Scientist: The target is a DUF2171 domain-containing protein from Oligoflexus, possibly just one domain of it.

Target sequence: MAMDLALIKPNLLVQAKGTGPVPGLQGITVGSVDAVDGPFVKLRNNNGKNGGHYHWIHLDCVDYADDKAIYLKLTENEFRTVRLDTQPLHDH

Starting minibinder sequence: HKFFKKLKKIIKEMIMAIFFLIKLIKEYIRLSKNPKGSKEEIEEALLMIEVQIRRAIHEFKRALKELIEVIKEELKKQ

A model of the two together, with the target as the first chain:
Amino acid sequence: MAMDLALIKPNLLVQAKGTGPVPGLQGITVGSVDAVDGPFVKLRNNNGKNGGHYHWIHLDCVDYADDKAIYLKLTENEFRTVRLDTQPLHDH
Amino acid sequence: HKFFKKLKKIIKEMIMAIFFLIKLIKEYIRLSKNPKGSKEEIEEALLMIEVQIRRAIHEFKRALKELIEVIKEELKKQ
């Protein structure tokens, strides 16, 4: 079932899969949610509360969410590979 | 043979999730009782451990659901 977009709220942590023996079990924080931006999630980077370092990932990369975090389908390396450094174009 | 291989894998995943969960809970309690750093640093560390606990619980539930489905599939072969 598709994830409910209402669950993706500002300031949630964004957790990728870690590199431990059970990657899905172990996670690593790669940023926090700034906003949903069309079919993308706009992220603030790990080092800051500032808005100067934004990344975008497609909503398909999100596995699930709760009131503390969104949890990515991606490992940290995959996240670093696919993340966008500029706002993507989308309809509306 | 194939059923038991699936069963062993799922049970191993569930056990690993339990061990990891116990480790995380111990770490949460330790940090709560003996905090080091600024208030902001402690709060961030506790939040990160909490998020990992939530992930471990979610993965245990997913493994349990998969286990039930594997058993149902095997029983259907009668």

All structures and changes in binding here come from computation, not measurement.

Take L47Q, in the binder's second helix, where Leu47 rests against the target's Leu13 and Lys68. Would you class binding as increased, decreased or unchanged?

Colleague: Decreased, in the prediction, so the starting design remains the running best. The variant can't be placed on the target with confidence. A polar amide is probably a poor partner for Leu13 and the hydrocarbon part of Lys68.

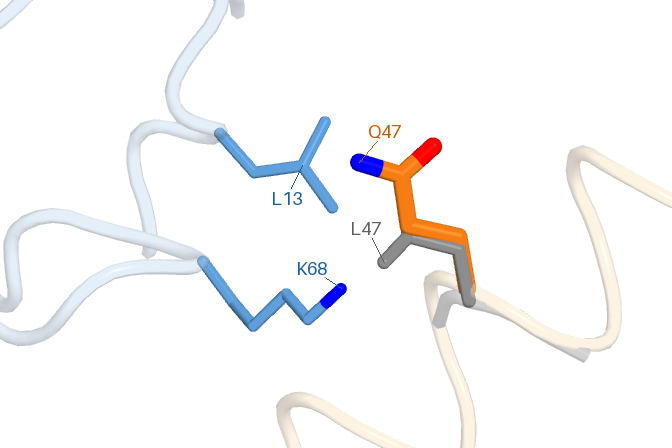
L47Q beside Leu13 and Lys68, with the old side chain gray, the new one orange and target residues blue. The close-ups each come from a single predicted structure, whose polar contacts are dashed; only those that persist from model to model count as bonds in the text.

Scientist: On the same helix, Arg54 forms salt bridges with the target's Asp66 and Asp67 and touches Lys68. Should I worry that R54V might wreck binding?

Colleague: No, predicted binding stays about level, and Arg54 is kept. Valine gives up the salt bridges and meets the target's Tyr71 instead. That nonpolar contact may compensate, or the bridges may be worth little in competition with water.

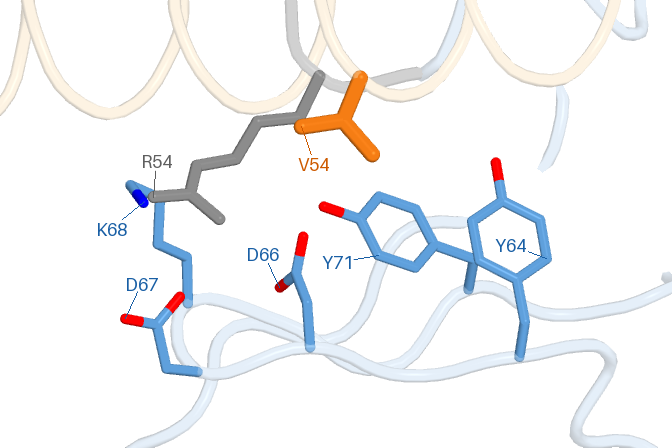
R54V with the target's Asp66, Asp67, Lys68 and Tyr71.

Scientist: In the first helix, Met16 lies against Val22 in a target loop. Does M16L tighten or loosen binding?

Colleague: Neither, by the look of the prediction, so methionine stays. Leucine also reaches Val22, while the binder's Arg55 gains hydrogen bonds to the target backbone and its Glu59 leaves the target's Leu25. Either hydrophobic side chain seems adequate here.

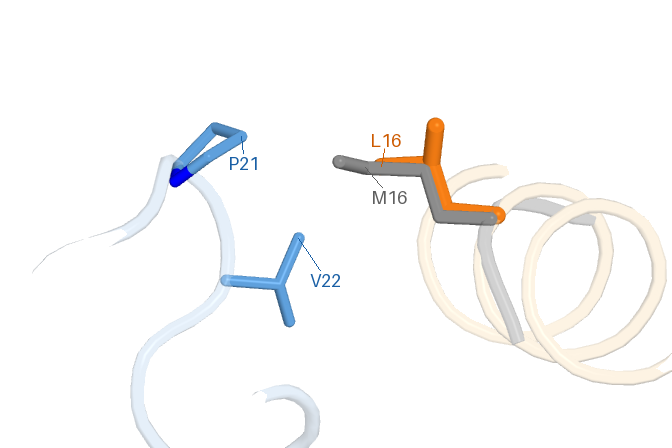
M16L near the target's Pro21 and Val22.

Scientist: Back to Arg54 and its salt bridges to the target's Asp66 and Asp67. Is binding preserved, improved or reduced following R54H?

Colleague: Reduced, as modelled, with no reliable bound arrangement, so the mutation is dropped. Since valine is tolerated, lost charge alone can't explain it. Perhaps histidine's polar ring offers neither arginine's reach nor valine's nonpolar fit.

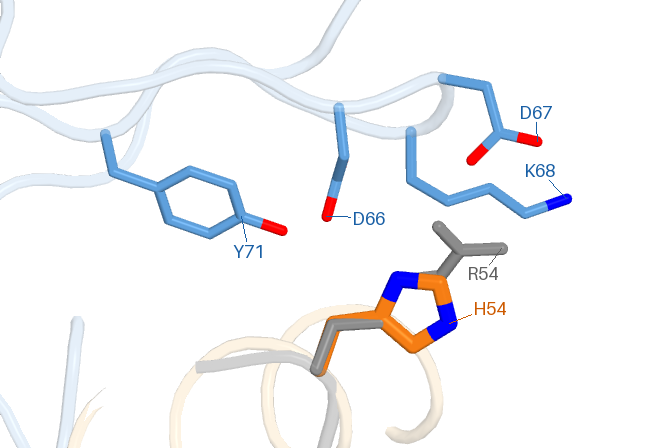
R54H with the target's Asp66, Asp67, Lys68 and Tyr71.

Scientist: Val51, in the second helix, sits against Gln15, Ala69 and Tyr71 on the target's strands. Will V51A let the binder engage more strongly?

Colleague: No, it is expected to bind far less strongly, and valine stays. How the variant would dock is uncertain. Removing two methyl groups likely leaves a hollow where valine fills the space between those residues.

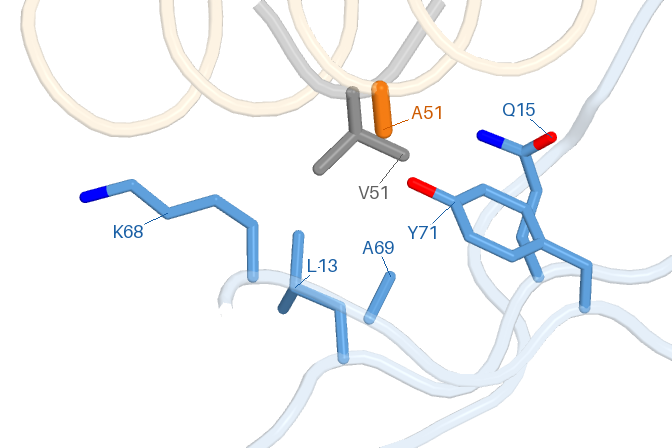
V51A among the target's Leu13, Gln15, Ala69 and Tyr71.

Scientist: Further along that helix, Glu59 touches Gly24 and Leu25 in the target's loop. How would you classify the effect of E59Q on binding?

Colleague: As a large predicted increase, making this the running best. Gln59 still touches Leu25. Elsewhere, the binder's Glu13 reaches the target's Val22, Arg55 hydrogen-bonds to the backbone of the target's Ala16, and Arg62 forms a salt bridge with the target's Asp63. The shape hardly changes, so the likely benefit is removing a charge from beside a largely nonpolar loop.

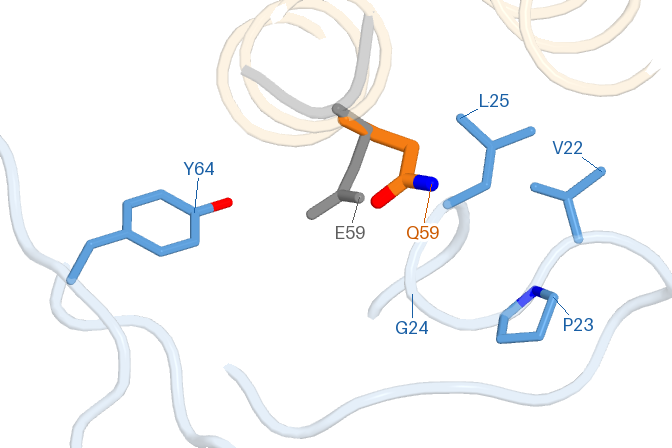
E59Q beside the target's Val22, Gly24 and Leu25.

Scientist: Arg55 now hydrogen-bonds to the target backbone at Gln15, Ala16 and Gly24, and lies along Leu25, Gln26, Gly27 and Tyr71. I'm worried R55Y might ruin binding. Should I be?

Colleague: Yes, binding is predicted to worsen, so arginine stays. Tyrosine covers the same four residues but makes none of those hydrogen bonds, and neighboring contacts shift. Arginine's guanidinium group can donate to several backbone oxygens at once, which a single hydroxyl presumably can't replace.

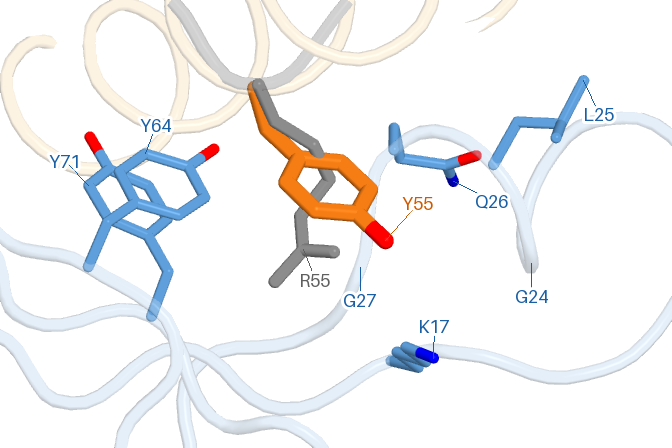
R55Y with the target's Gly24, Leu25, Gln26, Gly27 and Tyr71.

Scientist: Phe20, in the first helix, leans on the target's Leu25 and Gln26. With F20Q, is binding tighter or looser?

Colleague: Seemingly neither, in the model, and the running best stands. Glutamine keeps only the Leu25 contact, while the binder's Gln52 gains a hydrogen bond to the target's Gln15. The aromatic ring appears dispensable.

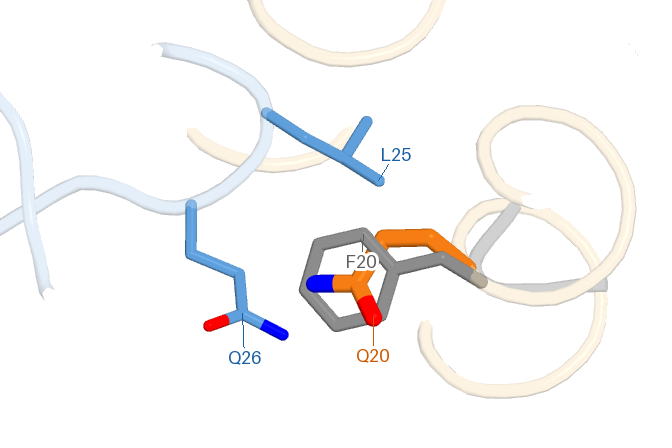
F20Q next to the target's Leu25 and Gln26.

Scientist: One turn away, Ala17 just grazes the target's Leu25. Does A17L preserve, improve or reduce binding?

Colleague: It sharply reduces predicted binding and isn't kept. Leucine does make fuller contact with Leu25, but the binder's Arg55 shifts off Leu25 and Gln26 toward the target's Lys17. The added bulk probably disturbs how the loop sits against the binder.

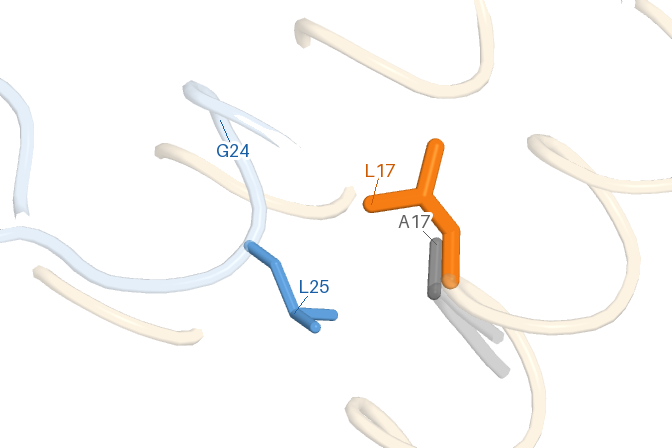
A17L near the target's Gly24 and Leu25.

Scientist: Met48, in the second helix, contacts Leu13 and Thr29 on the target's strands. Will M48E make the binder engage more strongly?

Colleague: Yes, the prediction is for stronger binding, and this becomes the running best, carrying Gln59 along. Glu48 gives up Leu13 but hydrogen-bonds to Thr29, and the binder's Arg55 switches from the backbone of the target's Gln15 to its side chain. A carboxylate is a good acceptor for threonine's hydroxyl, which plausibly explains the gain.

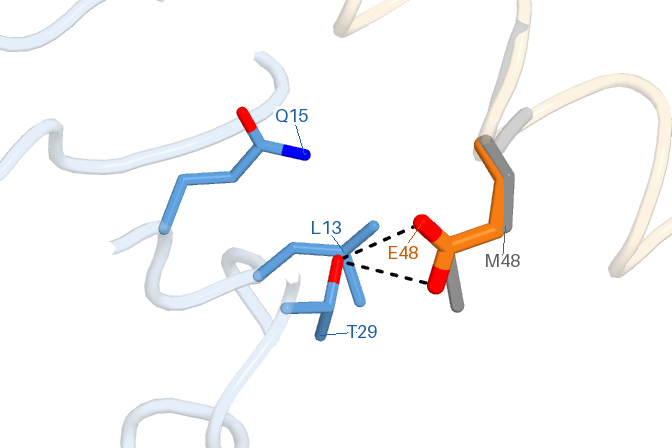
M48E with the target's Leu13, Gln15 and Thr29.

Scientist: His58, also in the second helix, rests on the target's Tyr64. Classify H58E: is binding increased, decreased or unchanged?

Colleague: Essentially unchanged, as computed, so histidine remains. Glutamate lies against Tyr64 too, and the binder's Arg62 joins it there. This contact doesn't seem to need a ring.

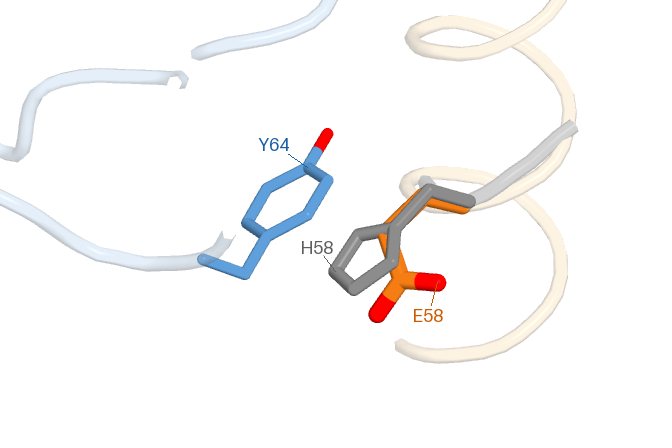
H58E beside the target's Tyr64.

Scientist: Glu50, on the same helix, lies against the target's Lys68. Is there reason to fear that E50D spoils binding?

Colleague: No, it seems to leave predicted binding alone, and it isn't adopted. Aspartate keeps the charge but, being one carbon shorter, only brushes Lys68. Close contact there probably contributes little.

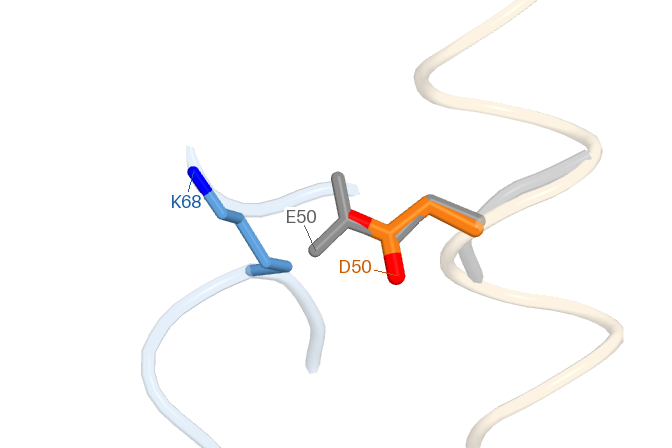
E50D beside the target's Lys68.

Scientist: Arg55 currently hydrogen-bonds to the target's Gln15 and to the backbone of Ala16 and Gly24. Does R55W tighten or loosen binding?

Colleague: It loosens it greatly, judging by the prediction, and arginine is retained. Tryptophan touches the target's Gln15, Lys17, Leu25, Gly27 and Tyr71, but all those hydrogen bonds vanish. As with tyrosine, covering the surface seems a poor substitute for satisfying its polar groups.

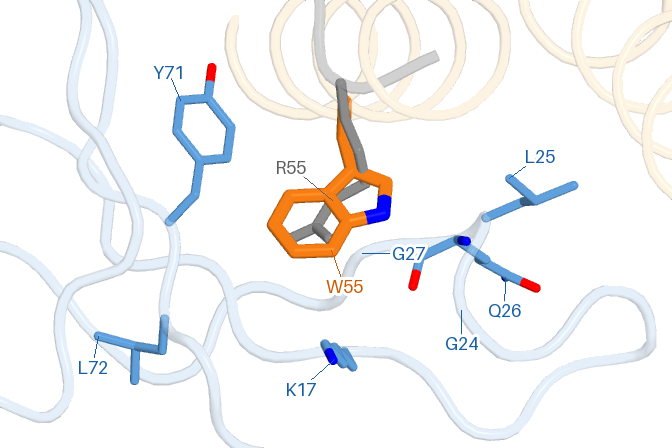
R55W amid the target's Lys17, Gly24, Leu25, Gly27 and Tyr71.

Scientist: In the running best, Gln59 touches the target's Gly24 and Leu25. Is binding preserved, improved or reduced with Q59F?

Colleague: Improved, according to the model, so Phe59 joins Glu48 in a new running best. The ring keeps both contacts and extends to the target's Val22, while the binder's Ala17 settles against Leu25. From glutamate to glutamine to phenylalanine, the trend suggests this loop prefers an uncharged partner, and better still a hydrophobic one.

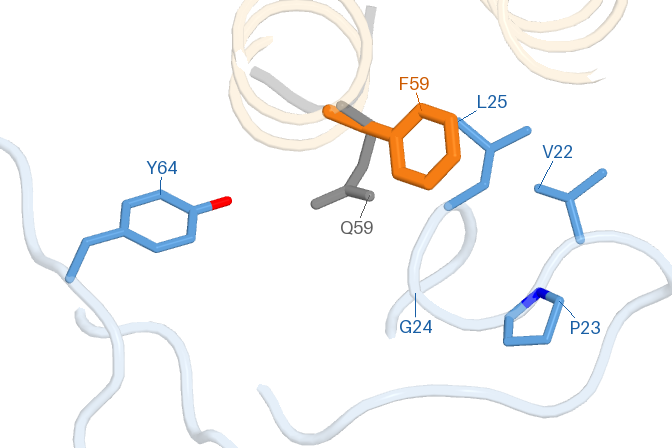
Q59F against the target's Val22, Gly24 and Leu25.

Scientist: Gln52, in the second helix, touches the target's Gly27 and hydrogen-bonds to its backbone. Will Q52D give stronger engagement?

Colleague: No, the expected strength is about the same, and glutamine stays. Aspartate leaves Gly27 and hydrogen-bonds to the target's Gln15 instead. One polar contact apparently stands in for the other.

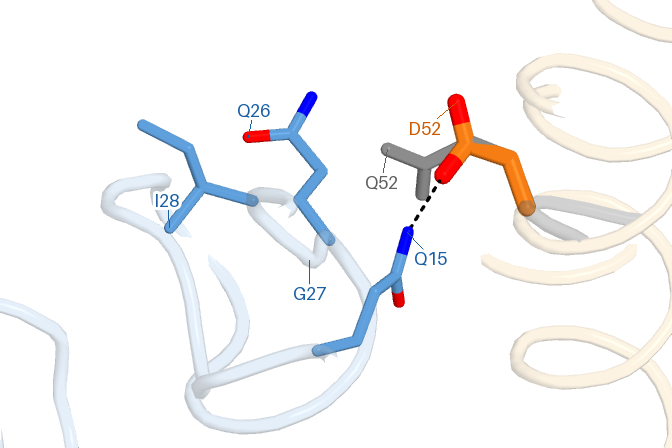
Q52D near the target's Gln15 and Gly27.

Scientist: Return to Phe20, against the target's Leu25 and Gln26. Does F20L count as increasing binding, decreasing it or leaving it unchanged?

Colleague: Leaving it roughly unchanged, in the prediction, so phenylalanine is kept. Leucine touches only Leu25, and the binder's Ala17 slips off that residue. Together with the glutamine variant, this suggests the Gln26 contact adds little.

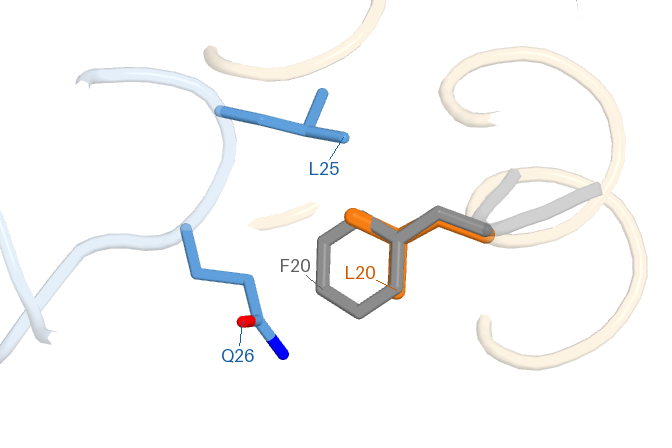
F20L next to the target's Leu25 and Gln26.

Scientist: His58 now hydrogen-bonds to the target's Tyr64 as well as resting on it. Should I be concerned that H58R might damage binding?

Colleague: Yes, modelled binding gets worse, and the running best holds. Arginine touches Tyr64 without the hydrogen bond, but glutamate lacks that bond too and is tolerated, so the contacts don't settle the cause. Another positive charge among the binder's Arg54, Arg55 and Arg62 may be unfavorable.

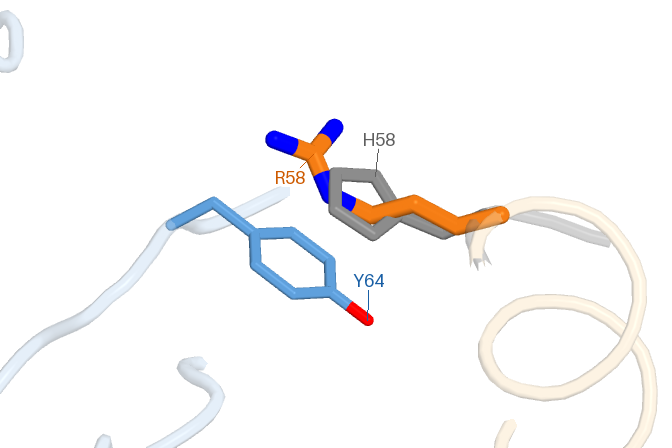
H58R beside the target's Tyr64.

Scientist: Ala17 is now in contact with the target's Leu25. With A17F, is binding tightened or loosened?

Colleague: Much loosened, the prediction says, so alanine stays. Phe17 reaches both Val22 and Leu25 on the target, but the binder's Phe59 loses Val22. As with leucine, a larger side chain seems to gain contact at its neighbors' expense.

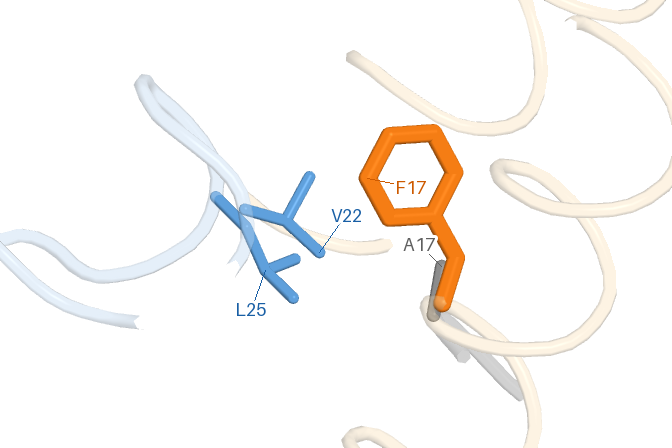
A17F with the target's Val22 and Leu25.

Scientist: Consider R55Y again, now alongside Glu48 and Phe59. Arg55 still hydrogen-bonds to the target's Gln15, Ala16 and Gly24. Is binding preserved, improved or reduced?

Colleague: Greatly reduced, as predicted here, and the mutation is discarded. Tyrosine lies along the target's Gly24 through Gly27 and against Tyr71, again without hydrogen bonds. The changes around it don't appear to lessen the need for arginine's donors.

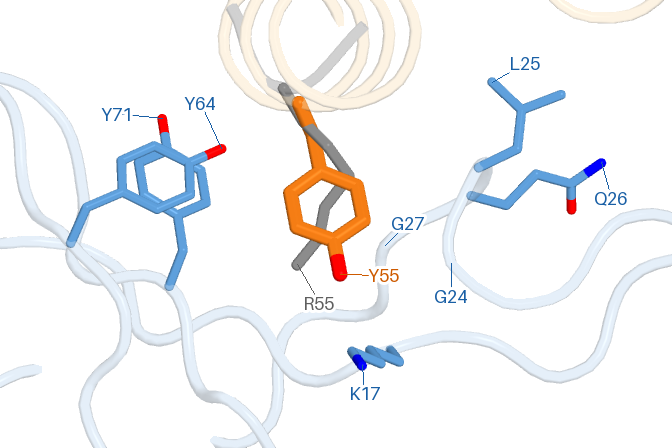
R55Y with the target's Gly24, Leu25, Gln26, Gly27 and Tyr71.

Scientist: Which design comes out best overall?

Colleague: The one carrying M48E and E59F, the latter reached by way of glutamine. It is predicted to bind far better than the starting design, with a confidently modelled interface.

Final sequence: HKFFKKLKKIIKEMIMAIFFLIKLIKEYIRLSKNPKGSKEEIEEALLEIEVQIRRAIHFFKRALKELIEVIKEELKKQ

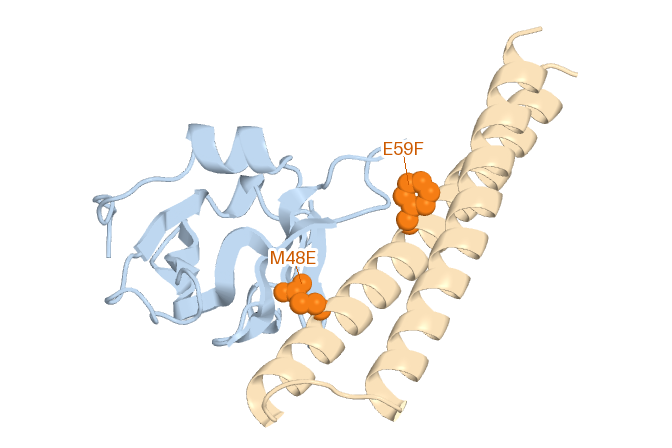
The whole final complex, with the target pale blue, the binder pale orange and side chains that differ from the start as orange spheres.

Scientist: So what does this target want from a binder?

Colleague: The predictions favor an interface carried mainly by the second helix. Facing the target's strands, they favor nonpolar side chains, with leucine at binder position 47 against Leu13 and valine at 51 against Gln15, Ala69 and Tyr71, plus a hydrogen-bond acceptor, glutamate, at 48 for Thr29. Around the target's loop, they favor arginine at 55 to bond with the backbone and Gln15, a hydrophobic ring at 59 over Val22 and Leu25, and a small residue at 17.

Binder positions 16, 20, 50 and 52 look forgiving of the substitutions tried, while 54 accepts valine and 58 accepts glutamate. The predictions argue against glutamine at 47, a smaller side chain at 51, bulk at 17, aromatics at 55, histidine at 54, arginine at 58 and a negative charge at 59.